Scientist: The target is a dodecin domain-containing protein from an unclassified Chloroflexota bacterium, or possibly just one domain of it. The site lies mostly on its strands, with a little helix and loop alongside. The binder is an antibody Fv, numbered sequentially along VH and along VL.

Target sequence: MPARRPKPAPAGPIVIRLVEASGDSTKSWDAAVLAAVKAAKVKAPVGVEVGRLWAELDGSKLSRYHASVKVAYREVQRSSARVSR

Starting Fv: VH: EVQLLESGGGLVQPGGSLRLSCAASGFTFSNHAMSWVRQAPGKGLEWVSAIQLDTVTTYYADSVKGRFTISRDNSKNTLYLQMNSLRAEDTAVYYCAKHHEFYTYIDFWGQGTLVTVSS VL: DIQMTQSPSSLSASVGDRVTITCRASQSVGKFLNWYQQKPGKAPKLLIYAASKLQSGVPSRFSGSGSGTDFTLTISSLQPEDFATYYCQQYYSKALTFGQGTKVEIK

A model of the two together, with the target as the first chain:
């Protein structure tokens, strides 16, 4: 007899988690922040808290923008023994 | 005076594992990104991996992705490289490298530790 | 990845010679380019950063130029301590890459 596939558990409560990440761009602070969000490698990011912005200089011009951030994302918290974080 | 002191190198068989350490002093370790760079005997320099100040943002060369893990402990001023599934082509001197605080280039290198992967 | 190609792979020169080493990037790296010196059995040492800026403590006979894809390291008057291997390295992308090196030998 083939093994029965278990039915998916109902979705548990949504938890907002934060993960730190850093990013940079030669274009802008916005691009540096988005690079940091990508570097966090989380599913379904919902927000970003900017901790620090700074930039490299080439003479009097900004040459590379840096951002340190916390990325907020949704995680489903399951109540069963199979939940992991 | 900046110092970077690598350790943990040695002889290992293919498929084996090693963990490299780099003890840092003479600068504020937590303000700097850090890298590992390797050099096979008689060959040029190859960047391996980098880790940002945040301890979680990491980058890897394609040749080591999935096998090597960079980490750091800012409270101990120490950089690490966990090397798994080692291959003969991983044989090299491994350098700990410090990035500049405000510019992203590598500005200081340790003396290196030799990793030899052979049957 | 951005590939860095140095030329020549090696050269022989005499003390006092003017030495020129070139580095070409496979795509533009702006001014995000370093030059390193490495002597046998030693760690690399930073010479030039941001294509043309001299690192503190590096003699003024070393200079760098270029932007985009084409870069040059020049030693205006070669000294005995300058016999070494020289590497360019881009830091524009997250995957840092080095040129293959140029060995400068005594003639």
């Amino acid at each position: 007899m083939p093994a029965r596939r278990p039915k998916p558990a109902p979705a548990g409560p949504i938890v907002i988690r934060l993960v730190e990440a850093s990013g940079d761009s030669t274009k802008s602070w916005d691009a540096a922040v988005l690079a940091a969000v990508k570097a966090a490698k989380v599913k379904a990011p919902v927000g970003v808290e900017v901790g620090r912005l700074w930039a490299e200089l080439d003479g009097s011009k900004l040459s590379r923008y840096h951002a340190s951030v916390k990325v907020a994302y949704r995680e489903v918290q399951r109540s069963s023994a199979r939940v992991s974080r | 005076e900046v110092q970077l002191l690598e350790s943990g190198g040695g002889l290992v068989q293919p498929g084996g594992s090693l963990r490299l350490s780099c003890a840092a002093s003479g600068f504020t370790f937590s303000n700097h990104a850090m890298s590992w760079v390797r050099q096979a005997p008689g060959k040029g320099l190859e960047w391996v991996s980098a880790i940002q100040l945040d301890t979680v943002t990491t980058y890897y060369a394609d040749s080591v992705k999935g096998r090597f893990t960079i980490s750091r402990d800012n409270s101990k001023n120490t950089l690490y490289l966990q090397m798994n599934s080692l291959r003969a082509e991983d044989t090299a001197v491994y350098y700990c490298a410090k990035h500049h605080e405000f510019y992203t280039y590598i500005d200081f290198w340790g003396q290196g530790t030799l990793v030899t992967v052979s049957s | 990845d951005i590939q860095m190609t140095q030329s020549p792979s090696s050269l022989s020169a005499s003390v006092g010679d003017r030495v020129t080493i070139t580095c070409r990037a496979s795509q533009s790296v702006g001014k995000f380019l370093n030059w390193y010196q490495q002597k046998p059995g030693k760690a690399p040492k930073l010479l030039i950063y941001a294509a043309s800026k001299l690192q503190s403590g590096v003699p003024s006979r070393f200079s760098g130029s270029g932007s985009g894809t084409d870069f040059t390291l020049t030693i205006s008057s070669l000294q005995p301590e300058d016999f070494a291997t020289y590497y360019c390295q881009q830091y524009y992308s997250k995957a840092l890459t080095f040129g293959q090196g140029t060995k400068v030998e005594i003639k």

Colleague: All the structures and outcomes here are computed, and none comes from an experiment. The starting Fv cannot be placed on the target with any confidence.

Scientist: Where does VH Y103→F stand relative to that start in predicted binding?

Colleague: Far ahead, and it becomes the current lead. Removing the hydroxyl from this CDR-H3 ring gives the Fv a credible position on the target. Yet F103 only grazes target R64 and H66, so its contacts don't explain the gain.

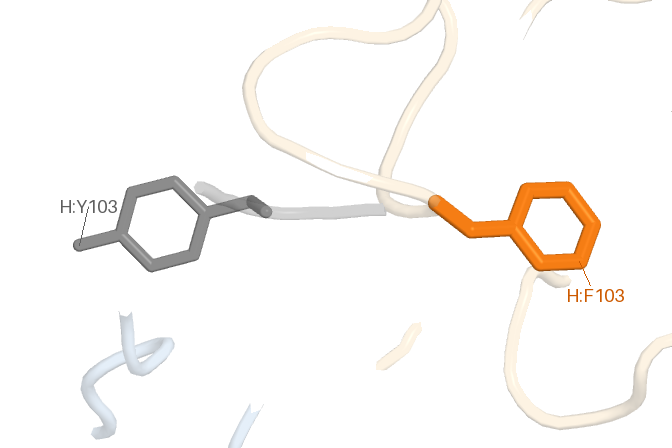
VH Y103→F with the old binder laid onto the new pose, old side chain gray and new orange; target residues, blue in these close-ups, are too distant to be drawn here. Dashes in these pictures mark polar contacts in a single prediction; the discussion ignores those that don't recur across predictions.

Scientist: Is VL K31→Y predicted to strengthen or weaken binding?

Colleague: To weaken it. In the current lead, this CDR-L1 lysine lies against target D58 and forms a salt bridge with it. Tyrosine keeps the contact but has no charge to offer. The cost could come from the lost pairing or from putting a bulky ring beside an acid.

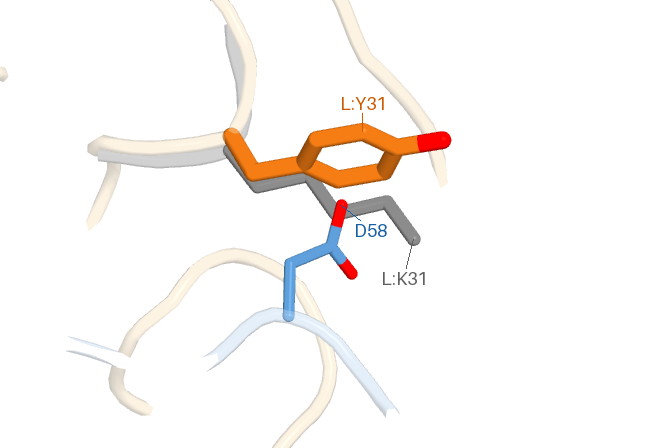
VL K31→Y, shown with target D58.

Scientist: Does VL F32→L/Y91→V reduce the hold on the target?

Colleague: Yes, the predicted hold is greatly reduced, and the mutant has no reliable placement. VL F32 in CDR-L1 normally rests against target E56, S63 and R64, while the backbone of VL Y91 in CDR-L3 hydrogen-bonds to R64. Two aromatic rings shrink together, so this mutant can't assign the blame.

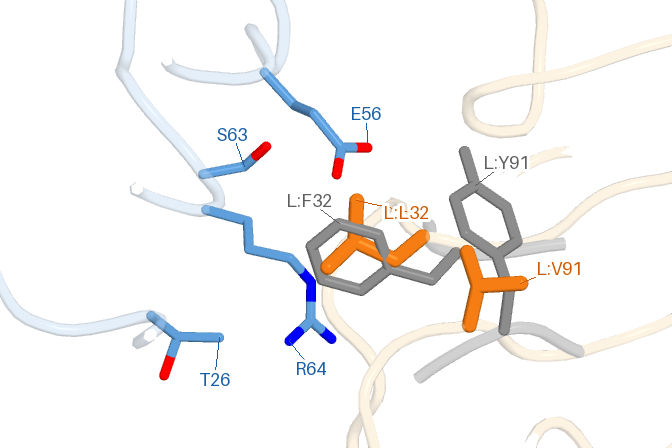
VL F32→L/Y91→V, with target T26, E56, S63 and R64.

Scientist: Is VL Y92→Q an upgrade?

Colleague: It is predicted to be more of a sidegrade, so the current lead stays. This CDR-L3 position hydrogen-bonds to target R64 through its backbone, which glutamine does as well as tyrosine. That probably makes the ring dispensable. Elsewhere, VH D54 loses a hydrogen bond to target S22 at no evident cost.

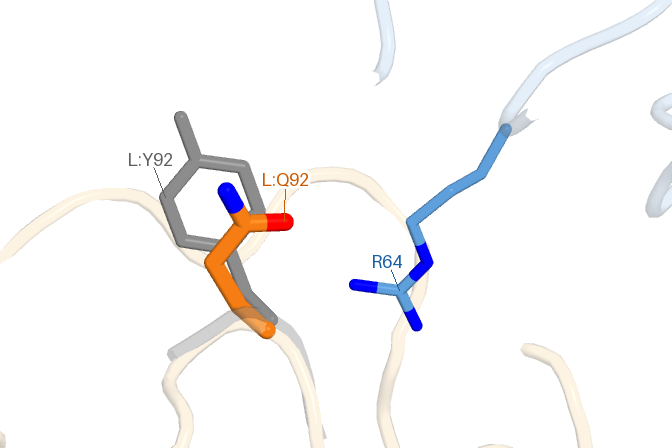
VL Y92→Q beside target R64.

Scientist: Where does VL F32→L alone stand against the current lead?

Colleague: Far behind in predicted binding. Leucine still meets target R64 but lets go of E56 and S63, and a new contact between VH T104 and target W54 doesn't compensate. This isolates the substitution. A broad, flat ring seems to cover this polar patch in a way that a branched aliphatic side chain cannot.

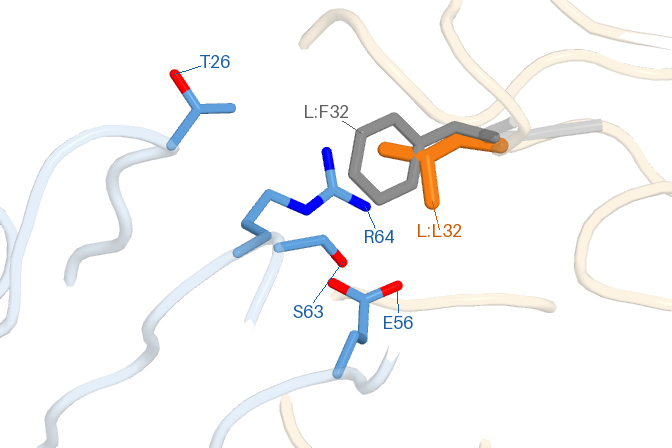
VL F32→L, with target T26, E56, S63 and R64.

Scientist: Should VH E101→D/VL F32→A strengthen or weaken binding?

Colleague: It is predicted to weaken it sharply, leaving no dependable docking arrangement. VH E101 in CDR-H3 ordinarily forms a salt bridge with target R52 and lies against W54, and aspartate has less reach. Alanine strips the ring from VL F32. Given the leucine result, that might be enough by itself, so the aspartate's share is unknown.

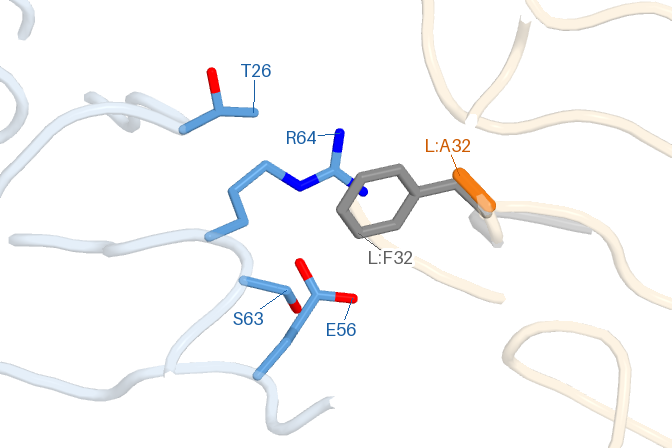
VL F32→A, with the mutant laid onto the earlier design's pose near target T26, E56, S63 and R64.

Scientist: Does VH H100→L/F103→W loosen the hold?

Colleague: Yes, the modelled hold is reduced. Leucine at VH 100, in CDR-H3, sits against target W54 as histidine does. The larger tryptophan brushes target D24 and E56 as well as R64 and H66, without settling firmly on any. Next door, VH T104 gains contact with W54 and a hydrogen bond to E56 but leaves H66. The loop appears to shift, and either substitution could be responsible.

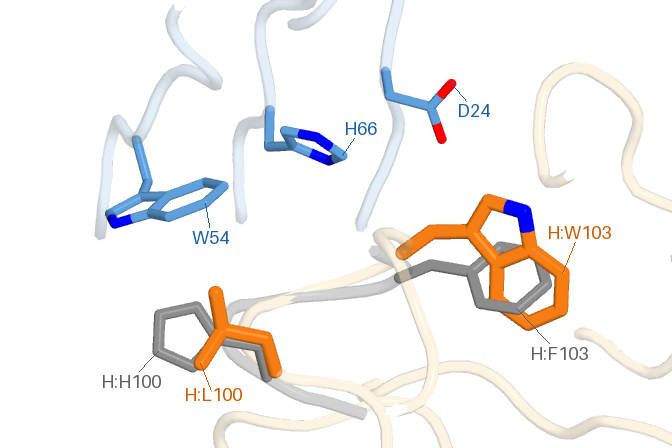
VH H100→L/F103→W, with target D24, W54 and H66.

Scientist: Is VH D54→S an upgrade?

Colleague: No, a predicted sidegrade. This CDR-H2 aspartate lies against target E20 and A21 and hydrogen-bonds to S22, including its backbone. Serine stays against E20 and bonds to that residue's backbone instead. A strand's backbone offers several polar partners, which may let a small side chain trade one for another.

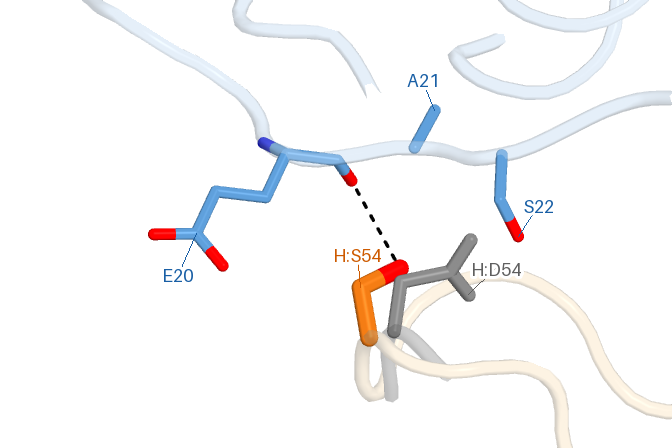
VH D54→S, with target E20, A21 and S22.

Scientist: Where does VH D54→T/VL K31→S stand?

Colleague: Level with the current lead in the predictions. Threonine, like serine, trades the bonds to target S22 for contact with E20 and a bond to its backbone. VH Q52 gains a hydrogen bond to S22, VH L53 settles against S22, and VH V56 reaches target A40. Meanwhile, VL S31 gives up the salt bridge and hardly reaches target D58. So either that bridge is expendable and the earlier tyrosine suffers from its bulk, or the VH gains offset the loss.

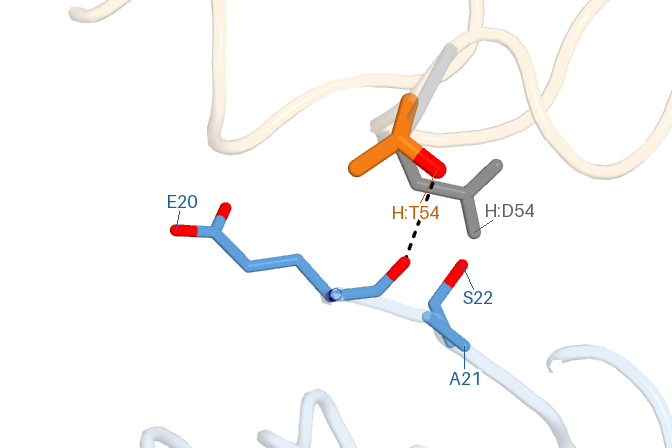
VH D54→T, with target E20, A21 and S22.

Scientist: Is VH T104→L expected to strengthen or weaken binding?

Colleague: To weaken it greatly. Threonine at this CDR-H3 position nestles against target E56 and H66, whereas the leucine mutant can't be positioned with confidence. A plausible reading is that this polar spot has little room for a longer, purely hydrophobic side chain.

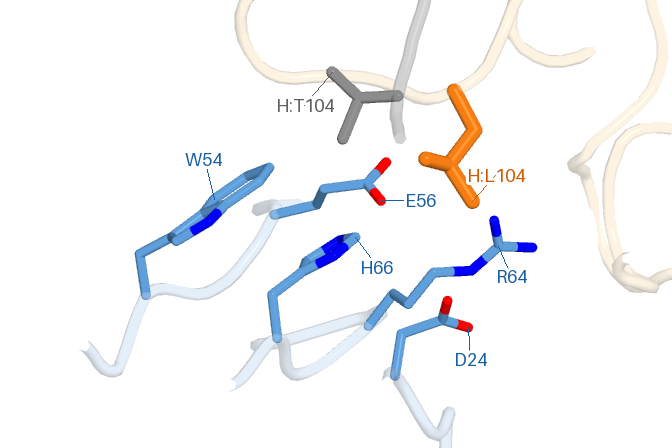
VH T104→L, with target D24, W54, E56, R64 and H66.

Scientist: Does VH F102→L reduce the hold?

Colleague: Yes, the predicted hold is reduced. This CDR-H3 phenylalanine spreads across target R52, W54, H66, A67 and S68. Leucine keeps R52, W54 and H66 but loses A67 and S68, while VH T104 picks up W54. Hydrophobicity alone seems insufficient, and the ring's breadth probably helps it span neighbouring strands.

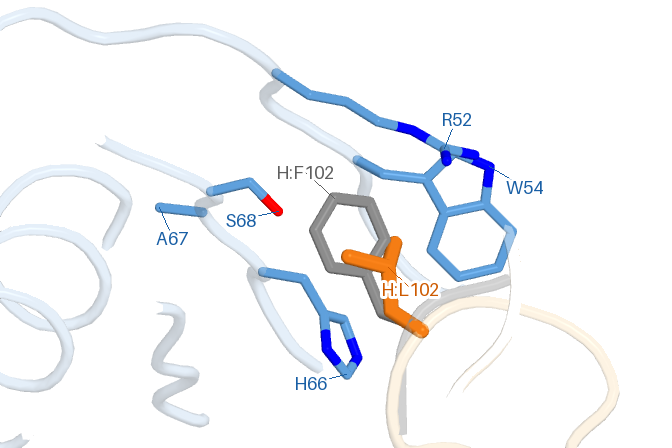
VH F102→L, with target R52, W54, H66, A67 and S68.

Scientist: Is VH L53→V/D54→T an upgrade?

Colleague: No, it is computed to be a sidegrade. VH L53 in CDR-H2 only skims target S22, R52 and S68, and valine skims S22 and S68, so little seems at stake there. Threonine lies against target E20 and A21 without the aspartate's hydrogen bonds to S22. Those bonds again look optional.

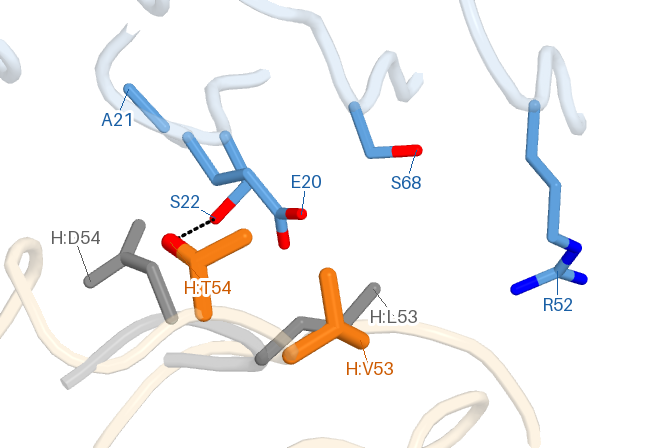
VH L53→V/D54→T, with target E20, A21, S22, R52 and S68.

Scientist: Where does VH N31→V stand?

Colleague: Behind the current lead in predicted binding. This CDR-H1 asparagine both rests on target R52 and hydrogen-bonds to it. Valine keeps the contact but has no side-chain oxygen to accept a bond from arginine, which likely accounts for the drop.

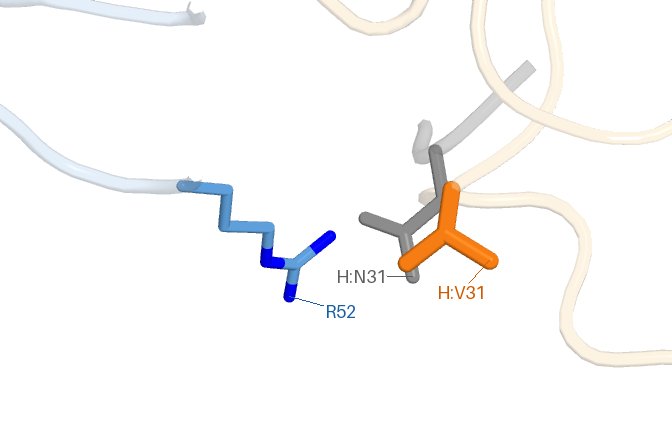
VH N31→V beside target R52.

Scientist: Is VL K94→S predicted to strengthen or weaken binding?

Colleague: Neither; predicted binding stays about the same. The CDR-L3 lysine forms a salt bridge with target D24, while serine makes no lasting contact with the target. Salt bridges exposed to water often contribute little, and that may be the case here.

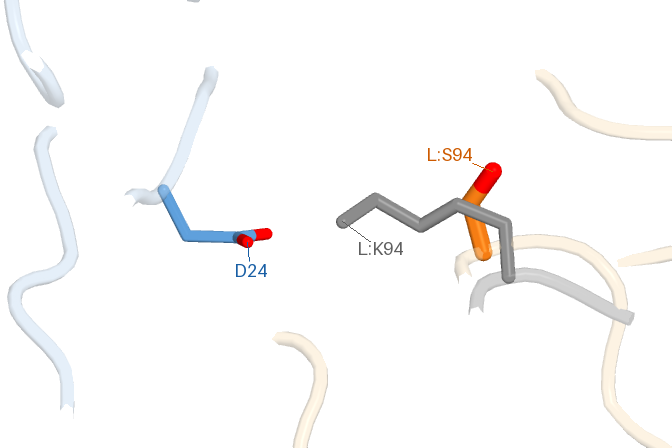
VL K94→S beside target D24.

Scientist: Does VH H100→Y/VL Y91→R reduce the hold?

Colleague: No, the predicted hold becomes firmer, and this mutant takes over as the current lead. VH Y100 keeps the histidine's contact with target W54. VL R91 retains the backbone hydrogen bond to target R64 and adds a salt bridge to E56, though it also brings a positive charge close to R64. Elsewhere, VH T57 gains contact with target A39, and VL F32 comes off E56. The new bridge is an attractive explanation, but neither substitution appears alone, so the credit belongs to the pair.

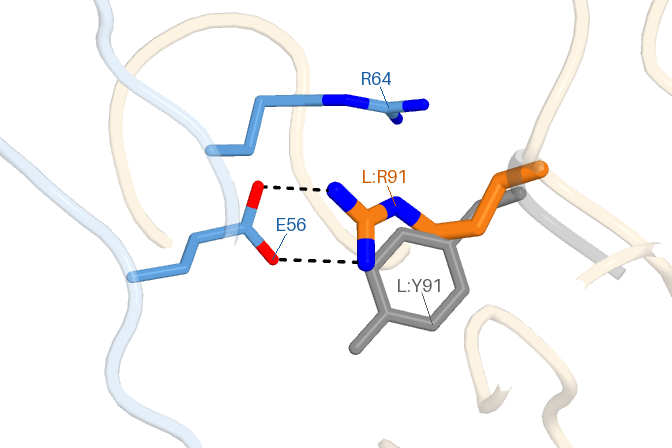
VL Y91→R, with target E56 and R64.

Scientist: Is VH D54→N/E101→D an upgrade on that new lead?

Colleague: No, a large predicted downgrade. Asparagine stays against target E20 and A21 and keeps a hydrogen bond to S22, but not the one to its backbone. VH T57 loses its bond to that backbone too, and VH Q52 swaps close contact with S22 for a hydrogen bond. VH D101 still pairs with target R52 but no longer lies against W54. Since VH 54 tolerates serine and threonine, I suspect the shortened acid, though this mutant doesn't isolate it.

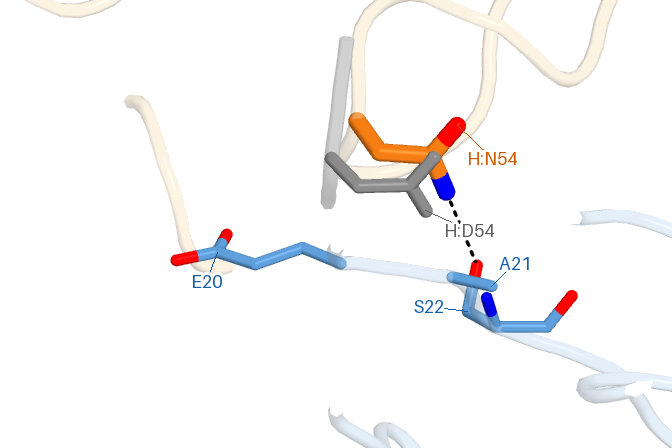
VH D54→N, with target E20, A21 and S22.

Scientist: Where does VH F102→P/VL Y92→N stand?

Colleague: Far behind the current lead in the predictions, with no trustworthy placement. Proline removes the ring that spans target R52, W54, H66, A67 and S68, and it constrains the CDR-H3 backbone. VL 92 reaches target R64 through its backbone and accepts glutamine, so the proline is the likelier cause, although asparagine may contribute.

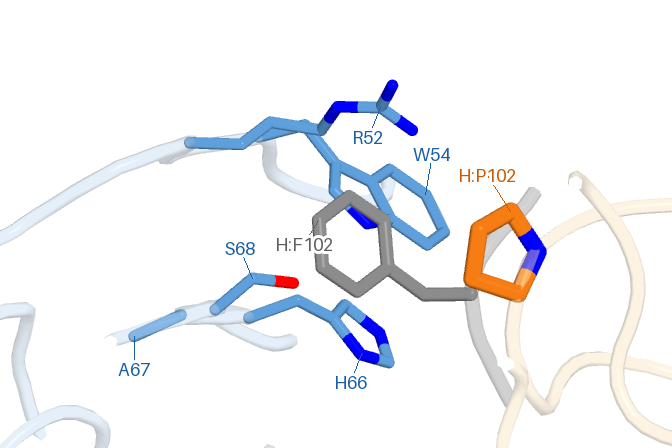
VH F102→P, with target R52, W54, H66, A67 and S68.

Scientist: Should VH N31→L/VL K94→L strengthen or weaken binding?

Colleague: It is predicted to weaken it greatly. VH L31 loses the hydrogen bond to target R52 and only just reaches that residue. VL L94 loses the salt bridge to target D24 and merely grazes it. The first change echoes the valine result. Serine is tolerated at VL 94, but a greasy leucine beside an acid could add its own penalty.

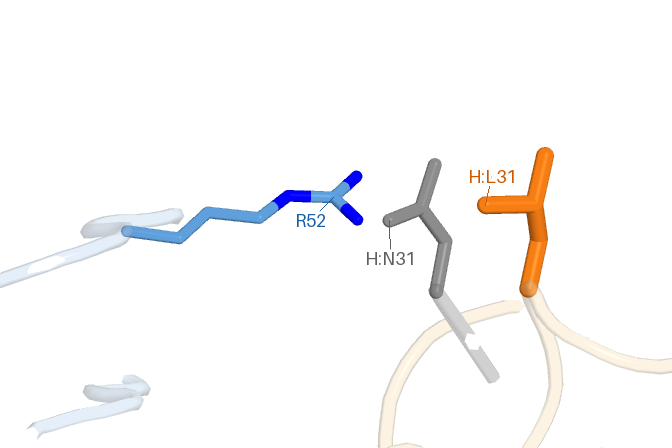
VH N31→L beside target R52.

Scientist: Which design comes out best overall?

Colleague: The one carrying VH H100→Y/Y103→F/VL Y91→R. It is predicted to bind far better than the start, although confidence in its interface is only moderate.

Final Fv: VH: EVQLLESGGGLVQPGGSLRLSCAASGFTFSNHAMSWVRQAPGKGLEWVSAIQLDTVTTYYADSVKGRFTISRDNSKNTLYLQMNSLRAEDTAVYYCAKHYEFFTYIDFWGQGTLVTVSS VL: DIQMTQSPSSLSASVGDRVTITCRASQSVGKFLNWYQQKPGKAPKLLIYAASKLQSGVPSRFSGSGSGTDFTLTISSLQPEDFATYYCQQRYSKALTFGQGTKVEIK

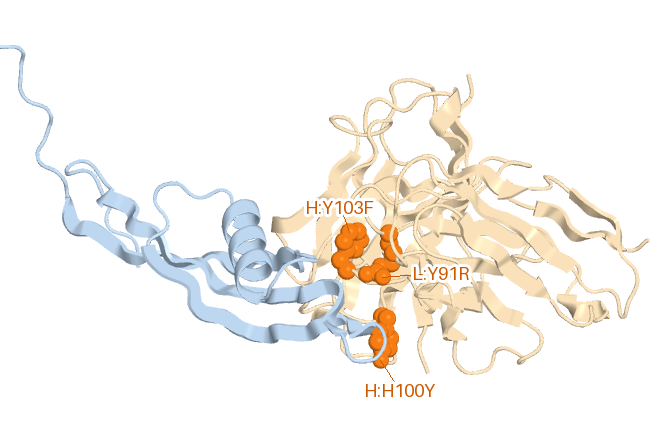
The whole final complex, with the target pale blue, the binder pale orange and side chains that differ from the start as orange spheres.

Scientist: What does this target want from a binder?

Colleague: The predictions favor aromatic rings laid across its strands, with polar partners for the charges nearby. VH F102 covers the patch around target W54 and H66, and VL F32 rests on T26, S63 and R64. Leucine replaces neither adequately. Target R52 is best served by a hydrogen-bond acceptor, VH N31, and probably by the longer acid, VH E101, which also reaches W54.

They also favor a small polar threonine at VH 104 beside target E56 and H66, and phenylalanine over tyrosine at VH 103, for reasons the contacts leave open. VH Y100 against target W54 and VL R91 paired with E56 are favored as a combination.

There is more freedom at VH 54, where serine or threonine serves, at VL 92, which accepts glutamine, and at VL 94, which accepts serine. The changes to avoid are shrinking the rings at VH 102 and VL 32, putting aliphatic side chains at VH 31 or VH 104, placing tyrosine at VL 31 and, less certainly, shortening VH E101.